# A minibinder for a Megamonas sigma factor

The target is a sigma-70 family RNA polymerase sigma factor from Megamonas, possibly a single domain of it.

Target sequence: MKDIRKDIKETLSNYNLFKTRIKIIKNDLEAFKLIQSCYTNKLTQLGYTKEKKEHLQHELKQLTLIVHNIDNILQRLTIREREIIIKKYILKYTWINIANELQISVKTCQRAEQSALNKIIKILSILNSEVVNNEYS

Starting binder: MTKKEFLDKLEEIAEKRGHEGLYLLVKFVLEMEKEDDEDVSADEVIEKVREKNLSDSNFSVVKSLIKAVFS

The two are predicted to dock like this:
């Protein structure tokens, strides 16, 4: 049984890791560019470097899209929903800390979380239906 | 440590941290100037890499990787 809510929560929880990986890949791709300009025979002989570069470029494109989609989704939430989602999944606060900071009950926080997740599911459904090579997984 | 020992350790650290391209850059820089059994120091390798005009961000990363090998 697929649990789309669990997948969404995991993706949100990795947001900062995705941003860090993007920075790492960009730095590595600069290094490959310099190697190509300074050491053309070495790069050609390695073949492996070209394949690794292509994999990094593909990963960079995918991660950039994921981060962009997270940013877009967060902008579509109410201020309260966004605040709760960021605190819970990106900043990794406990429900009790969030409730105390916002001066509402844990139950109210969790209801807002569920409302946010329902909106995220709807937004992702629309984005998937707009992509020509959309595949269900 | 020798060039060979340095590059072997750098390869391991760079692979674990996802910086294979920076490893290869350092490797090729040293291949043009050093034999496998010659000693290298962190400062020497850093200066040779500095001559390649990496961005400030990328140079900071490669400097950190080089220093980690010698720490």
């Amino acid at each position: 049984m697929k649990d789309i809510r669990k997948d969404i929560k995991e993706t949100l929880s990795n947001y900062n890791l995705f941003k860090t990986r993007i920075k790492i890949i960009k730095n590595d791709l600069e290094a490959f560019k310099l190697i190509q300009s300074c050491y053309t025979n070495k790069l050609t002989q390695l073949g492996y470097t070209k394949e690794k570069k292509e994999h990094l470029q593909h990963e960079l494109k995918q991660l950039t899209l994921i981060v962009h989609n997270i940013d877009n989704i967060l902008q579509r939430l109410t201020i309260r929903e966004r605040e709760i989602i960021i605190k819970k999944y990106i900043l990794k606060y406990t429900w009790i800390n969030i409730a105390n900071e916002l001066q509402i009950s844990v139950k109210t926080c969790q209801r807002a979380e569920q409302s946010a997740l329902n909106k995220i599911i709807k937004i992702l459904s629309i984005l998937n239906s707009e992509v020509v090579n959309n595949e269900y997984s | 440590m020798t060039k060979k020992e340095f590059l072997d350790k750098l390869e391991e650290i760079a692979e674990k941290r996802g910086h294979e391209g920076l490893y290869l850059l350092v490797k090729f820089v040293l291949e043009m100037e050093k034999e496998d059994d010659e000693d290298v120091s962190a400062d020497e390798v850093i200066e040779k890499v500095r001559e390649k005009n990496l961005s400030d961000s990328n140079f900071s990363v490669v400097k950190s990787l080089i220093k980690a090998v010698f720490s």

All structures and binding outcomes here are computed predictions, and none has been measured.

## The start of helix 2 and the loops beside it

Trial 1 changes the binder's Glu20 to Asp and Leu25 to Pro, and the pair is predicted to impair binding severely. In the starting design, the backbone of Glu20 hydrogen-bonds to target Asp28, and Leu25 rests against target Leu34 and Ile35. The variant has no reliable bound structure. Proline probably distorts helix 2, though the two mutations cannot be judged separately.

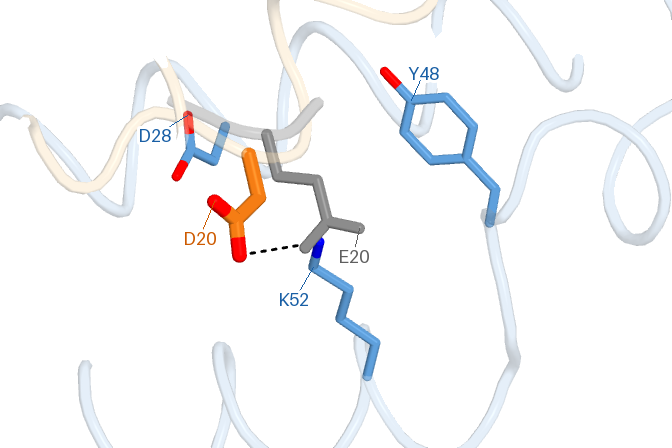
Glu20 to Asp near target Asp28, Tyr48 and Lys52, with the old side chain gray, the new one orange and target residues blue. Only one of the repeated predictions is pictured each time, with dashes for its possible hydrogen bonds; only those that persist from model to model count as bonds in the text.

Trial 2 combines Gly21 to Val with Asn58 to His. Predicted binding falls far below the starting design's. Gly21 makes a backbone hydrogen bond to target Asp28, while Asn58, in helix 4, hydrogen-bonds to target Glu30 and the backbone of Asn27. Either mutation could disturb these polar contacts, and the model is too uncertain to say which.

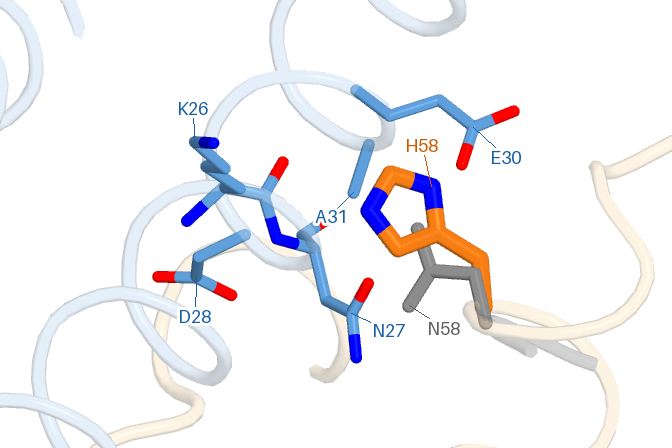
Asn58 to His, laid onto the earlier design's pose, beside target Asn27, Asp28, Glu30 and Ala31.

Trial 3, Leu54 to Ala, is predicted to impair binding sharply. From the loop before helix 4, the leucine lies against target Glu30 and Leu34. With alanine, the binder finds no dependable position on the target, which suggests that the missing nonpolar bulk helps seat this loop.

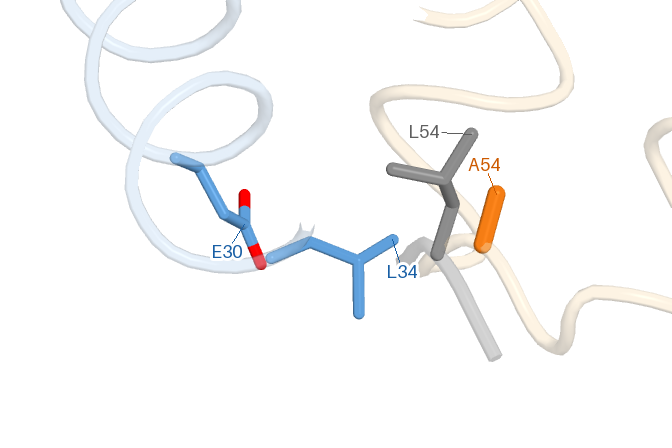
Leu54 to Ala, with target Glu30 and Leu34.

In trial 4, His19 to Tyr is predicted to improve binding, and the variant becomes the running best. Both residues contact target Ile24 from the loop leading into helix 2, so the contacts alone do not explain the gain. The larger aromatic ring may cover the isoleucine better.

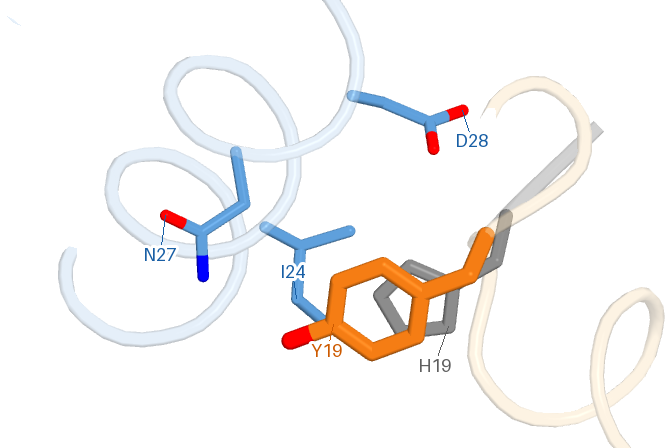
His19 to Tyr, with target Ile24, Asn27 and Asp28.

Trial 5 takes Tyr19 to Arg and Leu24 to Glu, which together are predicted to impair binding greatly. In the running best, Tyr19 covers target Ile24, and the binder's Leu24 grazes target Phe32, Ile35 and Thr49. No credible complex emerges. Both mutations bring charge to largely nonpolar surfaces, so either could be responsible.

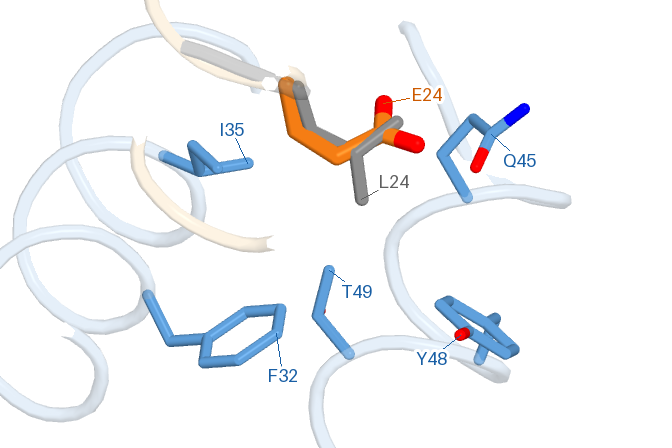
Leu24 to Glu, overlaid on the earlier design's pose, near target Phe32, Ile35, Gln45, Tyr48 and Thr49.

Trial 6 is Ser55 to Asn, and the predicted loss of binding is large. This loop serine hydrogen-bonds to target Glu30 through both its backbone and its side chain. Asparagine can also donate hydrogen bonds, yet the variant cannot be placed with confidence. The short reach of the hydroxyl probably suits the geometry better than a longer amide.

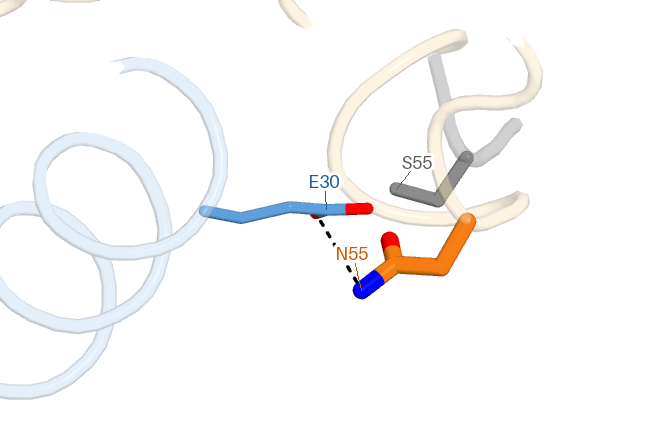
Ser55 to Asn, with target Glu30.

## The far end of helix 2

Trial 7 changes Met32 to Glu and is predicted to improve binding, so it is carried forward along with Tyr19. The methionine only brushes target Tyr39, whereas the glutamate lies against it and forms a hydrogen bond. A carboxylate is a good acceptor for a tyrosine hydroxyl, which plausibly accounts for the gain.

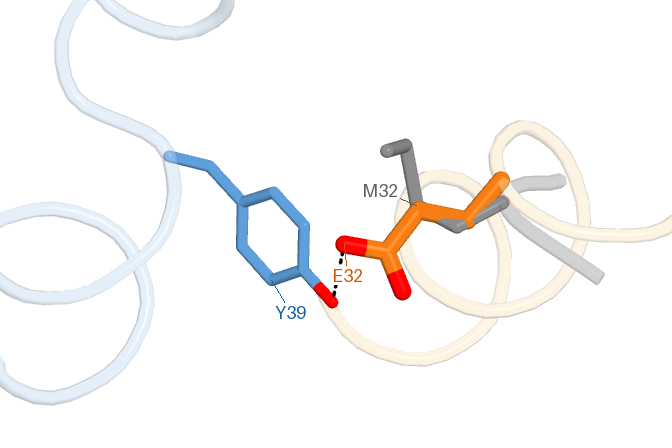
Met32 to Glu, with target Tyr39.

Trial 8 pairs Gly18 to His with Glu31 to Tyr, a combination predicted to impair binding. Loop position 18 has only glancing contact with the target, before and after. Glu31, however, gives up a salt bridge with target Lys42, and the tyrosine leans on target Leu46 instead. The binder's Glu32 picks up Lys42 but stops packing against Tyr39, and its Phe28 gains contact with target Leu43 and Tyr48. The rearranged charges may be costly, though so may the loss of a flexible glycine.

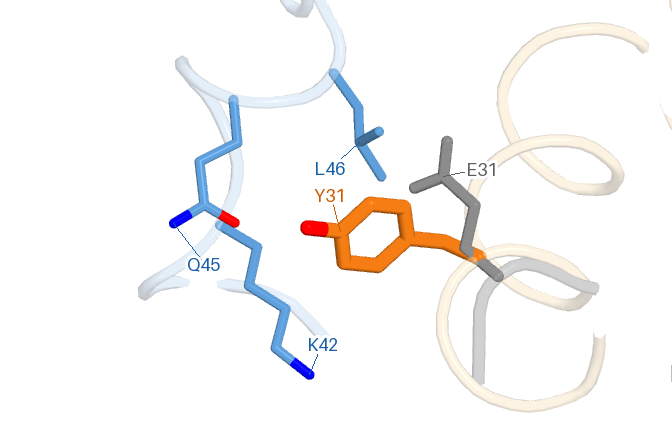
Glu31 to Tyr, with target Lys42, Gln45 and Leu46.

## The face around target Ile24, Asp28 and Ile35

Trial 9 makes Leu24 to Ser and Asn58 to Tyr. Binding is predicted to be weaker than in the running best. Of the leucine's faint contacts, serine retains only target Ile35. Tyr58 spreads over target Asn27, Asp28, Glu30 and Ala31 and hydrogen-bonds to Asp28, but loses the asparagine's bonds to Asn27 and Glu30. The binder's Glu20 also loses a salt bridge with target Lys52. The added contact does not appear to offset these losses, and neither mutation can be singled out.

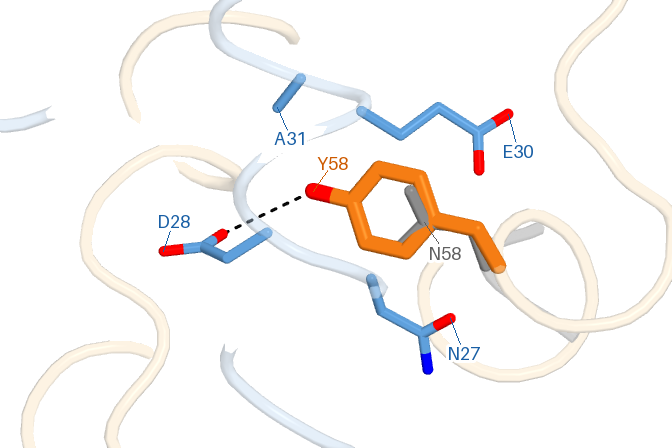
Asn58 to Tyr, with target Asn27, Asp28, Glu30 and Ala31.

In trial 10, Tyr19 to Leu is predicted to impair binding. Leucine keeps the contact with target Ile24 and even reaches Asp28, so no lost partner explains the result. Taken with the earlier histidine, this suggests that the site prefers a broad aromatic ring, and that nonpolar character alone is not enough.

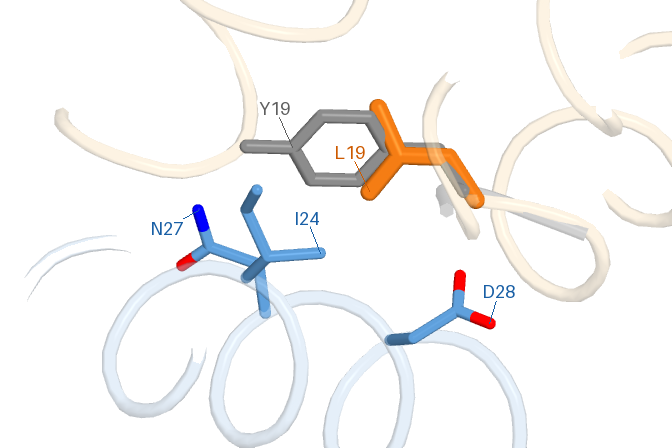
Tyr19 to Leu, with target Ile24, Asn27 and Asp28.

Trial 11, Leu25 to Asp, brings a steep drop in predicted binding. The leucine sits against target Leu34 and Ile35, and without it no trustworthy complex forms. Aspartate would have to shed water to face side chains that offer no polar partner. The likely need here is nonpolar contact on an intact helix, which also fits the proline variant.

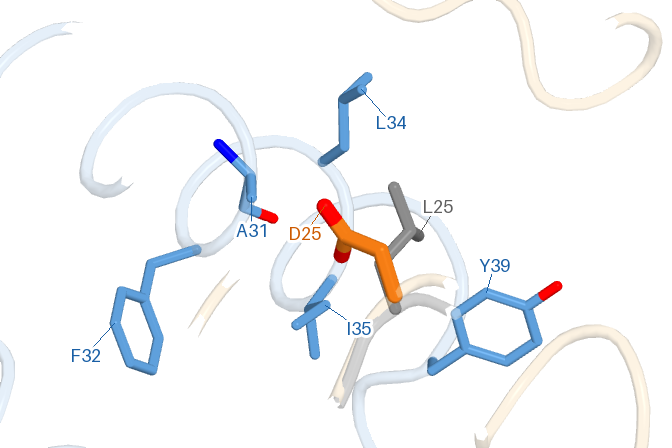
Leu25 to Asp, laid onto the earlier design's pose, near target Ala31, Phe32, Leu34, Ile35 and Tyr39.

Trial 12 changes Gly21 to Phe and Val61 to Ala. The pair is predicted to improve binding and joins the running best. Phe21 keeps the backbone hydrogen bond to target Asp28 and fills a pocket lined by target Asp28, Ala31, Phe32, Thr49, Lys52, Lys53 and Leu56. Position 61, in helix 4, just skims target Asn27 either way. Nearby, the backbone of the binder's Gly18 gains a hydrogen bond to target Arg21, while its Asn58 loses its bonds to Asn27 and Glu30. The ring is the likelier source of the gain, but Ala61 may contribute.

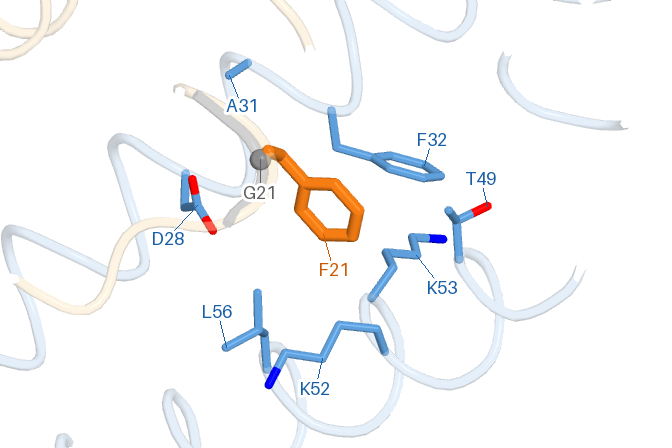
Gly21 to Phe, with target Asp28, Ala31, Phe32, Thr49, Lys52, Lys53 and Leu56.

## Along helices 2 and 3

Trial 13, Glu33 to Arg, leaves predicted binding essentially unchanged, and the running best stands. Neither side chain makes lasting contact with the target from this helix 2 position, which is probably why a charge reversal is tolerated.

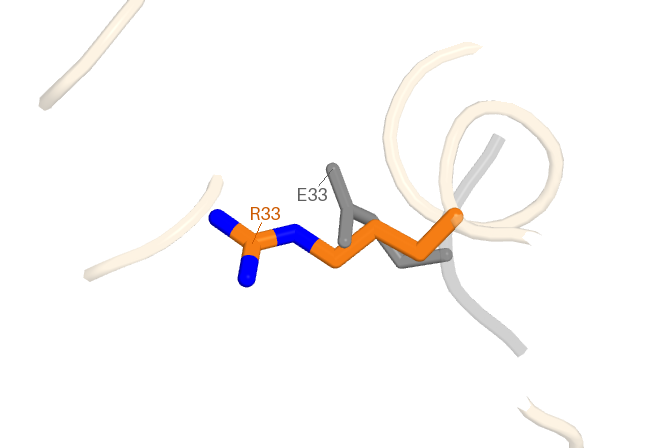
Glu33 to Arg, with no target residue close enough to draw.

Trial 14 changes Val45 to Ile, with no clear effect on predicted binding, and is not kept. This helix 3 position stays out of steady contact with the target, so the extra carbon has nothing there to engage.

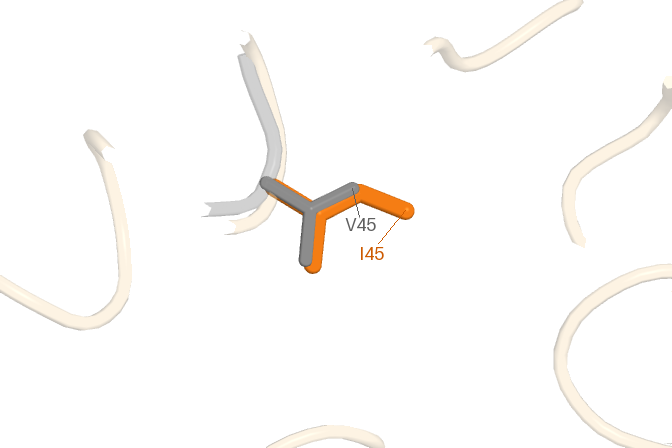
Val45 to Ile, with no target residue within drawing range.

## Around target Phe32, Leu46 and Tyr39

In trial 15, Phe21 to Arg is predicted to impair binding severely. Arginine keeps the backbone bond to target Asp28 and adds a salt bridge with it. It also reaches target Ile35 and Tyr48, but abandons Thr49, Lys53 and Leu56 and brings its positive charge close to target Lys52. Repulsion and poorer filling of the pocket seem to outweigh the salt bridge.

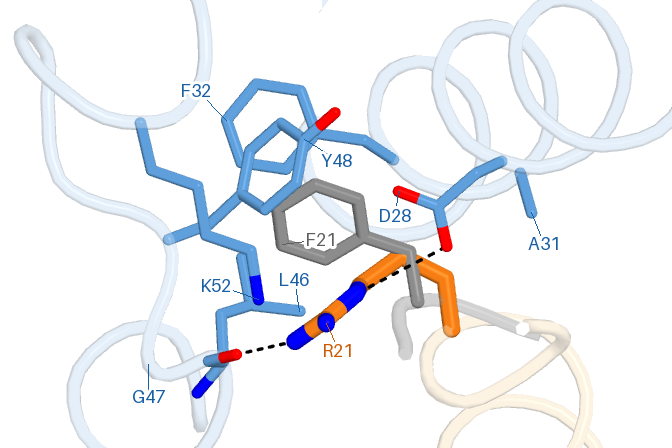
Phe21 to Arg, with target Asp28, Ala31, Phe32, Leu46, Gly47, Tyr48 and Lys52.

Trial 16 tries Phe21 to Gln, which is also predicted to impair binding, though less drastically. Glutamine stays against target Asp28 and Phe32 and hydrogen-bonds to Tyr48, but loses the rest of the ring's pocket contacts. Because a neutral side chain also falls short, charge alone probably does not explain the arginine result. The pocket appears to reward a large nonpolar ring.

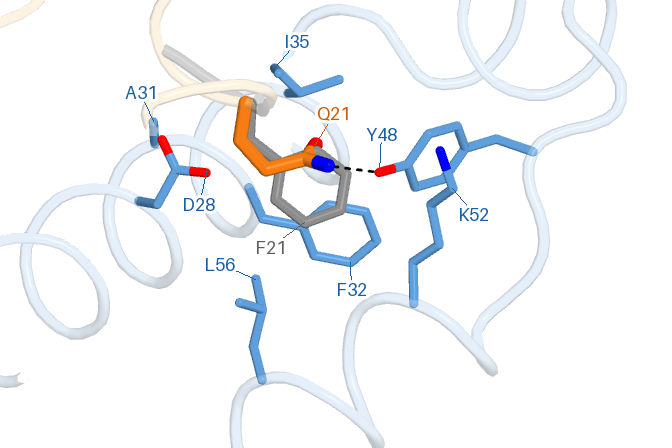
Phe21 to Gln, with target Asp28, Ala31, Phe32, Ile35, Tyr48, Lys52 and Leu56.

Trial 17 combines Arg17 to Ser with Leu24 to Arg, and predicted binding is far weaker. Arg17, in helix 1, has only marginal contact with target Ile24, while the binder's Leu24 now rests on target Leu46. The variant yields no convincing bound arrangement. Every polar or charged replacement for Leu24 fares worse, hinting at a nonpolar preference, but each comes with a second mutation.

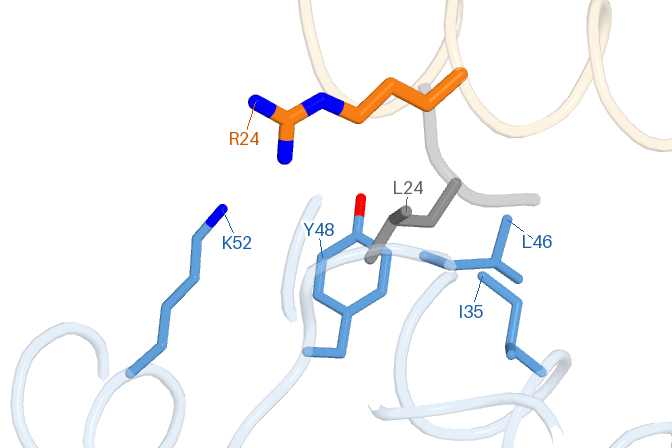
Leu24 to Arg, with target Ile35, Leu46, Tyr48 and Lys52.

Trial 18 changes the binder's Lys52 to Glu and Val69 to Ala. Predicted binding holds about level, so neither is carried forward. From helix 3, Glu52 hydrogen-bonds to target Tyr39 as the lysine does, consistent with a hydroxyl that can both donate and accept. The binder's Glu32 leaves Tyr39 for a salt bridge with target Lys42, perhaps an even exchange. Position 69 makes no steady target contact in either form.

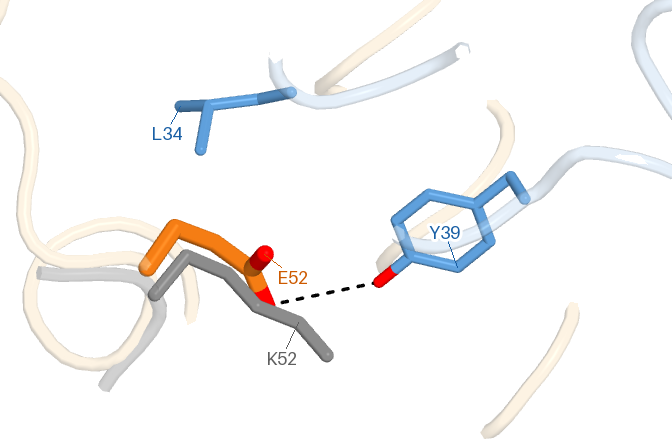
The binder's Lys52 to Glu, with target Leu34 and Tyr39.

## The resulting design and the target's preferences

The best design overall comes from trial 12 and carries His19 to Tyr, Gly21 to Phe, Met32 to Glu and Val61 to Ala. Its interface is modelled with confidence, and it is predicted to bind far better than the starting design.

Final binder: MTKKEFLDKLEEIAEKRGYEFLYLLVKFVLEEEKEDDEDVSADEVIEKVREKNLSDSNFSAVKSLIKAVFS

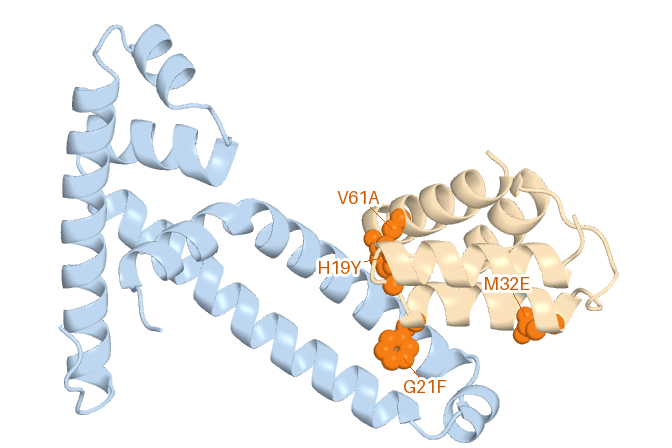
The whole final complex, with the target pale blue, the binder pale orange and side chains that differ from the start as orange spheres.

The predictions favor a binder whose helix 2 is anchored on target Asp28 by the backbone of residues 20 to 22, with nonpolar side chains along the same face. They favor phenylalanine at binder position 21 for the pocket between target Phe32 and Leu56, tyrosine at 19 over target Ile24, and leucines at 25 and 54 against target Leu34. The binder's Leu24 and Phe28 extend this surface, although neither is tested alone.

At the edges, the predictions favor well-placed polar groups: serine at binder position 55 for target Glu30, glutamate at 32 for target Tyr39 and, less certainly, glutamate at 31 for target Lys42. Binder positions 33 and 45 tolerate the changes tried, as do 52 and 69 when changed together.

The changes to avoid, on these predictions, are charge or proline at binder position 25, a smaller side chain at 54, a longer one at 55, and polar or positive residues at 21. A new salt bridge or hydrogen bond is not expected to make up for vacating the pocket that Phe21 fills.